User: A methionine on one of the target's strands sits where the binder's helices and one of its loops converge. The target is a Streptomyces sporulation and cell division regulator of the SsgA family, and the binder is a 74-residue minibinder.

Target sequence: MEFRFDRDDPLVASVTFQPEGGPPVTWWIGRDLLHDGLLAPTGIGDVRVWSTISKDRPVLRLRLERCGMRVLFELDLHRVEDWLFETYDLVPPGEELTGLDWDELVANPLEDH

Starting binder sequence: NNSTTVRLPVKVTLYVDGEMTPTVKTIVVLLFPFNLQDGVTEEDIEAFIDELRGYYSDEDVDEAARIFKEAMAQ

Co-folded model of the target and the binder:
Amino acid sequence: MEFRFDRDDPLVASVTFQPEGGPPVTWWIGRDLLHDGLLAPTGIGDVRVWSTISKDRPVLRLRLERCGMRVLFELDLHRVEDWLFETYDLVPPGEELTGLDWDELVANPLEDH
Amino acid sequence: NNSTTVRLPVKVTLYVDGEMTPTVKTIVVLLFPFNLQDGVTEEDIEAFIDELRGYYSDEDVDEAARIFKEAMAQ
């Protein structure tokens, strides 16, 4: 599974999984959600993130659940943690919105016609 | 640098009612994030389902698409 963070989209991590012999699929998970899940079970909507011990090693679990269907991803916790801290070198926590042009957003409302 | 990337081994488990071949399970896992992302249209999903026919048999794609669409209707 590939985790990518871009400073141009600082609220989310893009997460890509690629089965052998099949195409990749990418989706976006809040960086805050991943960080909070390292510390305590957390989630928004159908996404849950937590840490636990599996076979004497710490793992991160990411569960996607909807309408009786559940996909569970399990990854090495320290590898995800190390990468998450690298993302904080690019955009520190709490500074995700510092570079936004709020005046331009207000002047161009999201009404498209 | 504008980005940072890591590639990690992952264990994937799918829990759903009924039995599926490993290939059908894989396709369902590939489709499932579309149900959770904002801004994804039905046209985007159908285009991806059609793309999967280049990787998997039509029988497996059709079964996985049926399972995915039943979950979306909930």

How do the two fit together?

Expert: Every structure and outcome here is a model's prediction, not a measurement. That methionine is the target's Met69. The binder's first strand pairs with the target's opening strand, and its second pairs with the target's stretch from Arg70 to Glu74. Its first helix covers a greasy surface that includes the target's Phe17, Val71 and Phe73, while its second lies against the target's Pro23. Each mutant is compared with the parent, the best design so far.

User: Is the Val29Ala mutant a poorer binder of the target than the parent?

Expert: No, it is predicted to be a better one, and it becomes the parent. Val29, in the binder's first helix, touches the target's Phe17, Val71 and Phe73, whereas alanine reaches only Phe17. Elsewhere, new hydrogen bonds link binder Arg7 to target Arg79 and binder Ala71 to target Gly68, though a couple of other contacts disappear. The smaller side chain may let the binder settle differently, but the local contacts do not explain the gain.

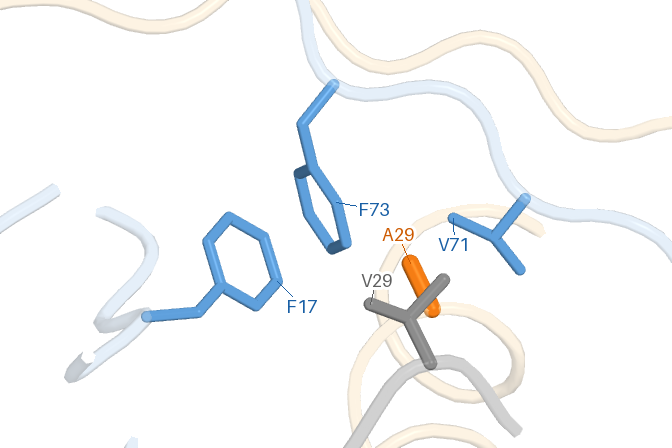
Val29Ala beside the target's Phe17, Val71 and Phe73, with the old side chain gray, the new one orange and target residues blue. The close-ups each come from a single predicted structure, whose polar contacts are dashed; some don't hold up in repeat predictions, and the text doesn't count them.

User: Tell me plainly whether Lys11Glu helps or harms binding.

Expert: Neither, really, in the prediction, so the parent stays. This residue in the binder's second strand keeps its backbone hydrogen bond to the target's Glu74. Glutamate adds a salt bridge to the target's Lys55 but also puts negative charge near Glu74, and the two effects may cancel.

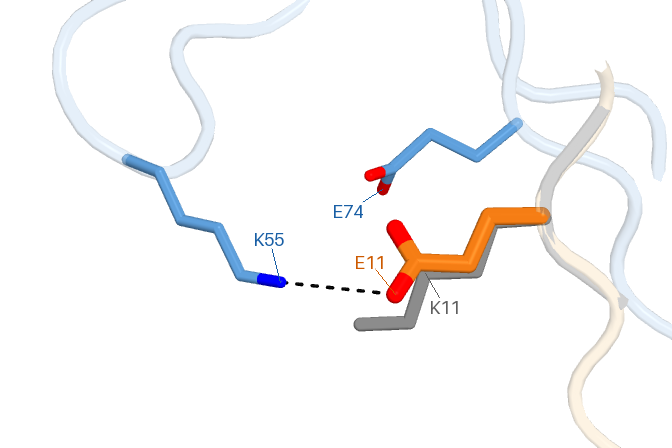
Lys11Glu with the target's Lys55 and Glu74.

User: Does the Phe48Asp mutant bind less or more avidly than the parent?

Expert: Far less avidly, by the model's estimate, and it is dropped. Phe48, in the binder's second helix, rests against the target's Pro23 and Val25. Aspartate makes no lasting contact, and binder residues 14, 28 and 29 also lose their hold on the target. A short, charged side chain is probably a poor substitute for a ring on this nonpolar patch.

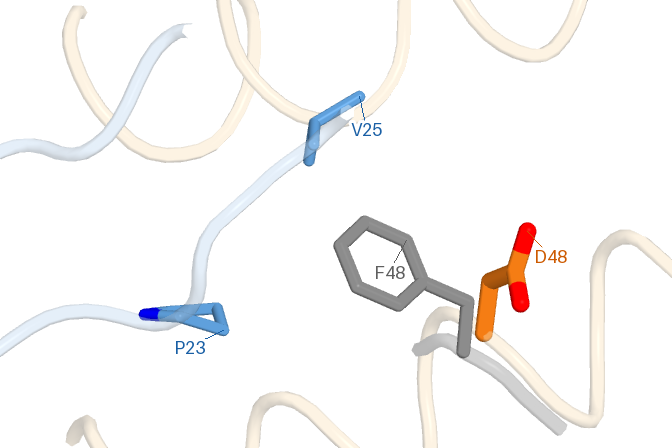
Phe48Asp with the target's Pro23 and Val25.

User: Characterise the effect of Pro33Leu on binding.

Expert: Favourable: predicted binding improves, and the change joins Val29Ala in the parent. Pro33, in the binder's first helix, touches the target's Val25 and Trp27. Leucine keeps both and extends to the target's Phe17 and Phe73, although a few contacts elsewhere fade, including that of binder Ala29 with Phe17. Leucine plausibly fills this aromatic hollow better, and it also restores the backbone hydrogen bond donor that proline denies a helix.

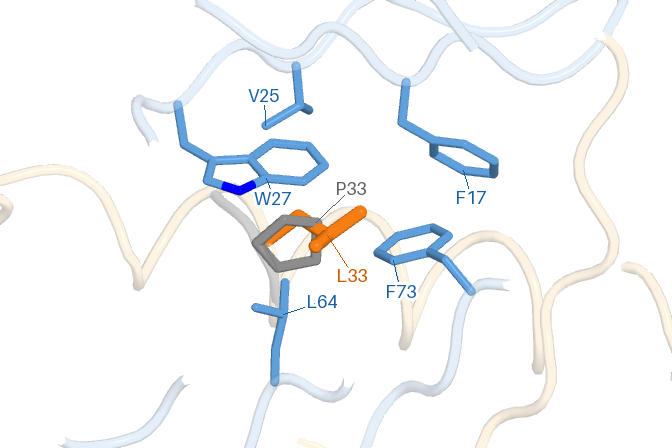
Pro33Leu among the target's Phe17, Val25, Trp27, Leu64 and Phe73.

User: Give me a call on Tyr15Glu: keep, cut, or indifferent?

Expert: Cut; computed binding worsens. Tyr15, in the binder's second strand, bonds to the backbone of the target's Arg70 and lies against that residue. Glutamate keeps both interactions and adds a salt bridge, but the backbone bond between binder Ala71 and target Gly68 is lost. The new charge pair may not make up for losing the ring.

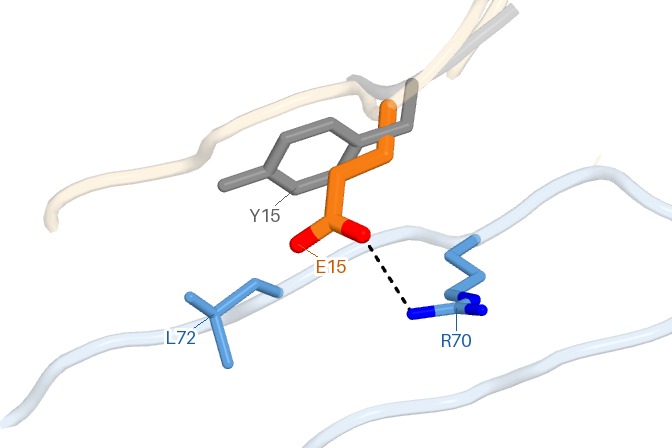
Tyr15Glu with the target's Arg70 and Leu72.

User: How does Ala29Val/Ile45Val alter the way the binder recognises the target?

Expert: Recognition is predicted to improve, and both changes enter the parent. Binder Ala29 has no steady target contact now that Leu33 is present, and the restored valine touches the target's Phe17. Position 45, in the binder's second helix, stays off the target with either side chain. Binder Leu14 also gains contact with target Met69, and binder Ala71 and Gln74 with target Gly68. Because the changes come together, neither can take the credit alone.

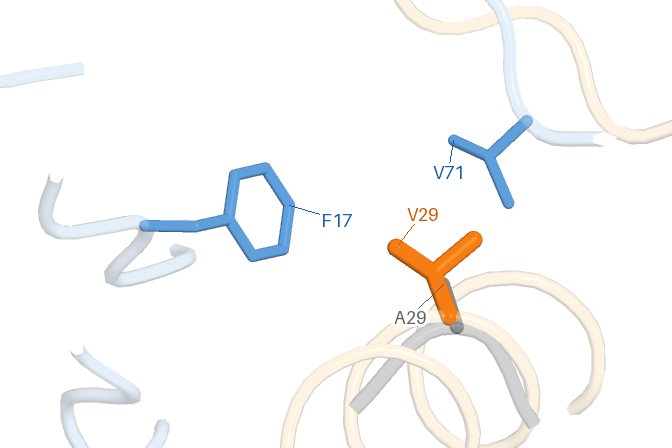
Ala29Val with the target's Phe17 and Val71.

User: Is the Thr4Val mutant a poorer binder than the parent?

Expert: No, it is modelled as equivalent, and the parent stands. Thr4, in the binder's first strand, hydrogen bonds to the target's Glu86. Valine lacks the hydroxyl for that and also loses touch with the target's Leu90, but it keeps the backbone bonds to target Phe5 and Trp83 and lies against Trp83, Glu86 and Thr87. The hydroxyl appears dispensable when the shape is preserved.

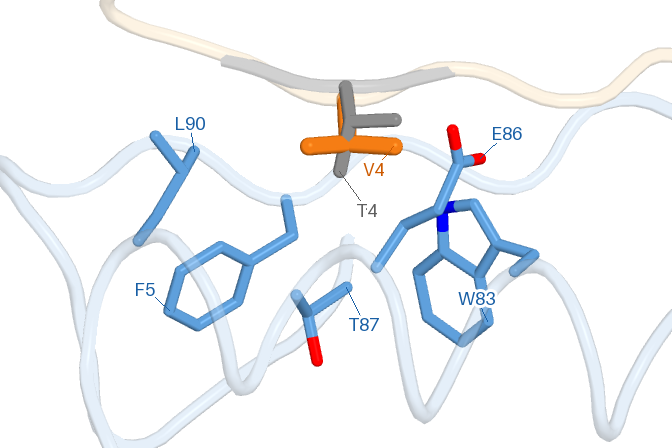
Thr4Val with the target's Phe5, Trp83, Glu86, Thr87 and Leu90.

User: Does Tyr15His help or harm?

Expert: Neither, according to the prediction, so tyrosine stays. Histidine keeps the same backbone bond and contact with the target's Arg70. Taken with the glutamate mutant, this suggests that a flat ring suits binder position 15 better than a negative charge does.

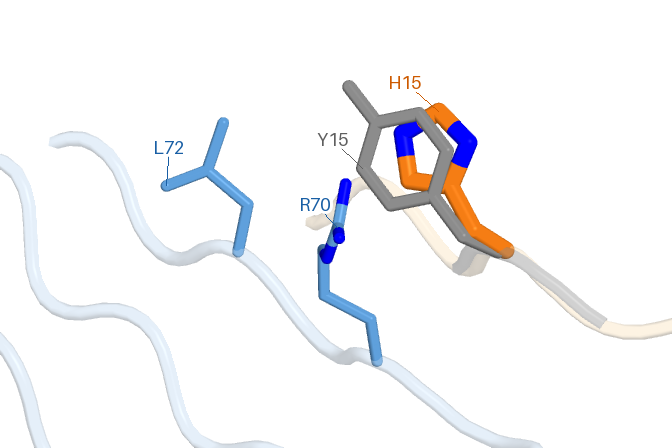
Tyr15His with the target's Arg70 and Leu72.

User: Does the Thr26Met mutant bind less or more avidly?

Expert: About equally avidly, as computed, and it is not adopted. Thr26, in the binder's first helix, touches the target's Pro19, and methionine reaches the target's Phe17 as well. Other binder side chains already cover that ring, which may be why the extra contact adds little.

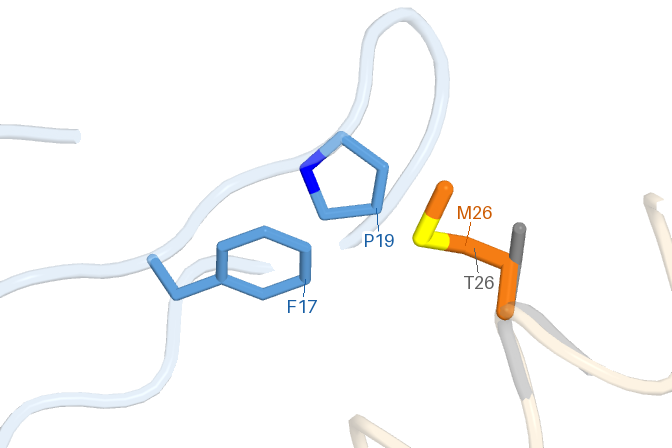
Thr26Met with the target's Phe17 and Pro19.

User: What is the effect of Phe32Trp on binding?

Expert: Strongly unfavourable: predicted binding suffers badly, so phenylalanine stays. In the binder's first helix, either ring touches the target's Leu64, Glu65, Arg66, Met69 and Val71. With tryptophan, however, binder Asn35 loses its hydrogen bond to target Arg66, and binder Ala71 loses both its bond and its contact with target Gly68. The larger ring probably wedges this target turn away from the binder.

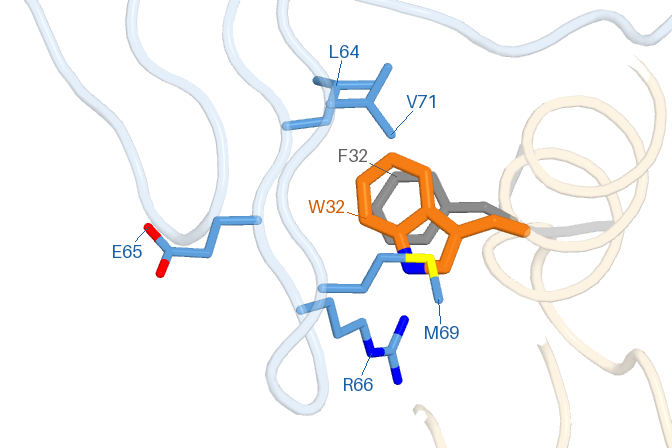
Phe32Trp among the target's Leu64, Glu65, Arg66, Met69 and Val71.

User: Keep, cut, or indifferent on Leu8Met?

Expert: Indifferent; modelled binding is flat, and the parent is unchanged. Leu8, in the binder's first strand, bonds to the backbone of the target's Met1 and nestles against its Phe3, Leu75 and Arg79. Methionine keeps all of that and adds the target's Val80. Either medium-sized hydrophobic side chain seems to serve.

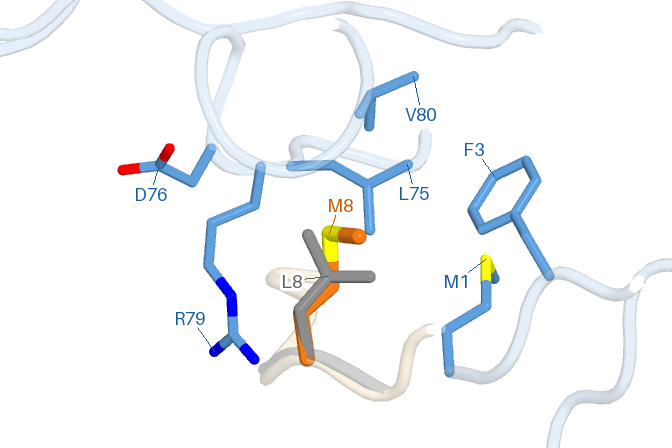
Leu8Met with the target's Met1, Phe3, Leu75, Asp76, Arg79 and Val80.

User: How does Leu14Phe alter recognition?

Expert: Predicted recognition worsens, and the change is dropped. Leu14, in the binder's second strand, touches the target's Met69. Phenylalanine adds the target's Val71, and binder Phe68 comes to touch Met69 too. But binder Val28 loses Met69, and binder Ala71 again parts from target Gly68. As with Phe32Trp, added bulk seems to disturb the fit around this turn.

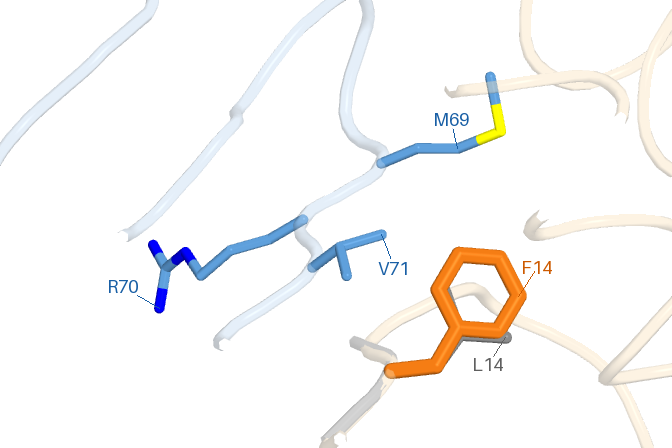
Leu14Phe with the target's Met69, Arg70 and Val71.

User: Is the Arg7Lys/Val12Leu mutant a poorer binder than the parent?

Expert: No, the prediction is equivalent binding, and neither change is kept. In the binder's first strand, lysine gives up Arg7's contact and salt bridge with the target's Glu2 but keeps the backbone bond to target Arg79. In the second strand, leucine adds the target's Val71 to Val12's contacts with Phe17 and Phe73, while binder Val10 loses Phe17. The changes could be offsetting each other, or both could be harmless.

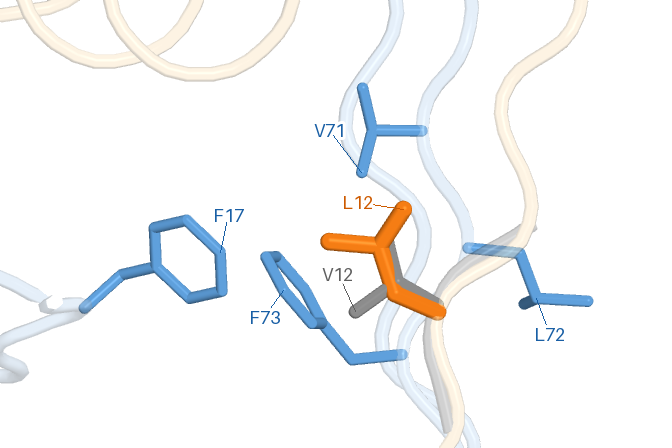
Val12Leu with the target's Phe17, Val71, Leu72 and Phe73.

User: Plainly, does Arg7Ala help or harm?

Expert: Neither, in the model, so arginine stays. Alanine loses the salt bridge to the target's Glu2 and retains the backbone bond to its Arg79. Binder Asn2 gains a hydrogen bond to target Asp6, and binder Val10 slips off target Phe17. The salt bridge appears to contribute little.

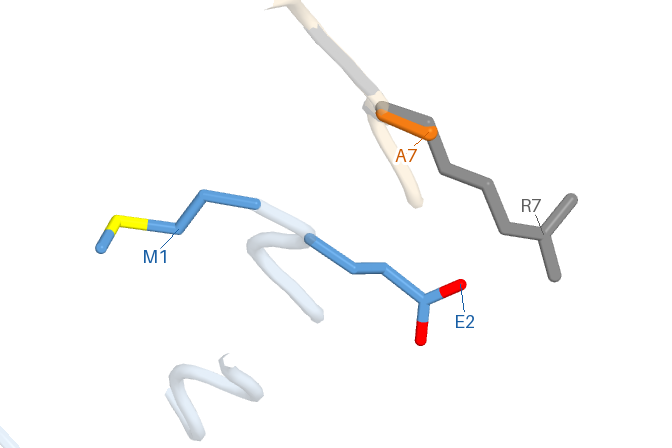
Arg7Ala with the target's Met1 and Glu2.

User: Does the Phe34Trp/Asn35Tyr mutant bind less or more avidly?

Expert: It is expected to bind about equally avidly, and the parent stands. Both positions are in the binder's first helix. Phe34 only grazes the target's Val25, whereas tryptophan rests against it. Tyrosine trades Asn35's hydrogen bond with the target's Arg66 for a close contact, and binder Met72 loses touch with that arginine. Together, the larger rings bring no net gain.

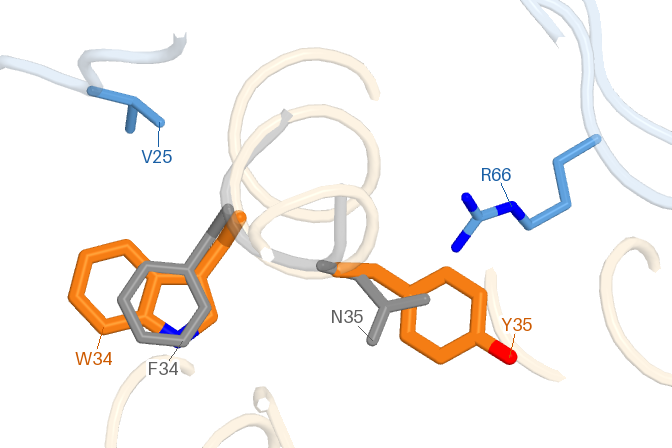
Phe34Trp/Asn35Tyr with the target's Val25 and Arg66.

User: Characterise the effect of Arg7Met/Leu52Met.

Expert: Neutral: computed binding is essentially unaltered, and neither change is carried forward. Binder Met7 lies against the target's Met1 and Glu2, without the salt bridge or the bond to target Arg79. In the binder's second helix, Met52 touches the target's Pro23 just as leucine does. Small gains and losses occur along the binder's first strand and nearby loops. Position 7 again looks tolerant.

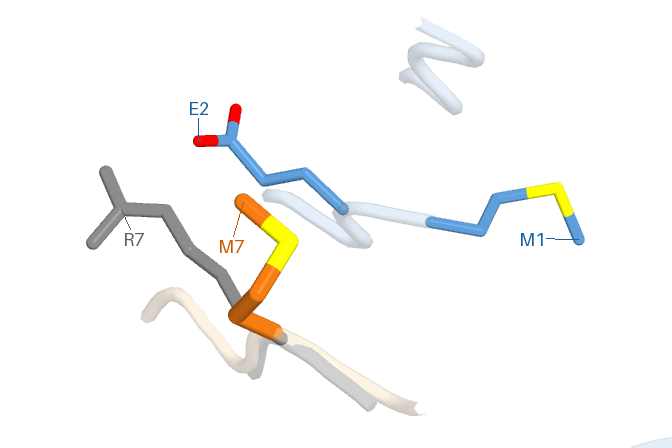
Arg7Met with the target's Met1 and Glu2.

User: What is your call on Val12Phe?

Expert: Indifferent; predicted binding is flat, so valine stays. Phenylalanine in the binder's second strand touches the same target residues, Phe17 and Phe73. This position seems to have room for a larger hydrophobic group without benefiting from it.

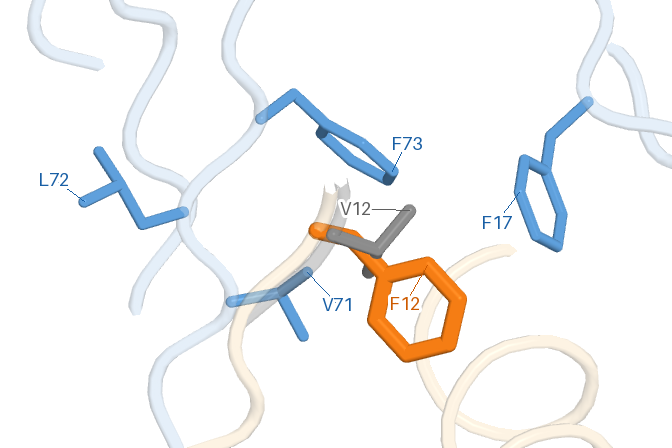
Val12Phe with the target's Phe17, Val71, Leu72 and Phe73.

User: Which design comes out best overall?

Expert: The parent carrying Pro33Leu/Ile45Val, with position 29 back at its original valine. It is predicted to bind far better than the starting design, and its modelled interface is a confident one.

Final binder sequence: NNSTTVRLPVKVTLYVDGEMTPTVKTIVVLLFLFNLQDGVTEEDVEAFIDELRGYYSDEDVDEAARIFKEAMAQ

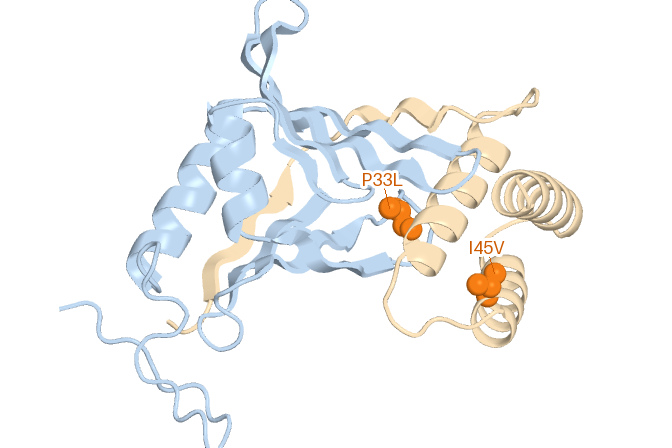
The whole final complex, with the target pale blue, the binder pale orange and the side chains that differ from the start as orange spheres.

User: So what does this target want from a binder?

Expert: The predictions favour hydrophobic side chains of the right size, framed by backbone pairing through binder residues 4, 6, 8, 11, 13 and 15. They favour leucine over proline at binder position 33, against the target's Phe17, Val25, Trp27 and Phe73. They also favour phenylalanine at binder 48 over the target's Pro23 and Val25, and a ring at binder 15 beside the target's Arg70. Near the target's Met69, they prefer phenylalanine at binder 32 and leucine at binder 14.

Binder positions 8, 12 and 26 accept other hydrophobic side chains, and positions 4, 7 and 11 tolerate the changes tried. The best size at binder 29 is unsettled and may depend on its neighbours. The predictions argue against acidic side chains at binder 15 or 48, against extra bulk at 14 or 32, and against assuming that a new salt bridge or contact means tighter binding.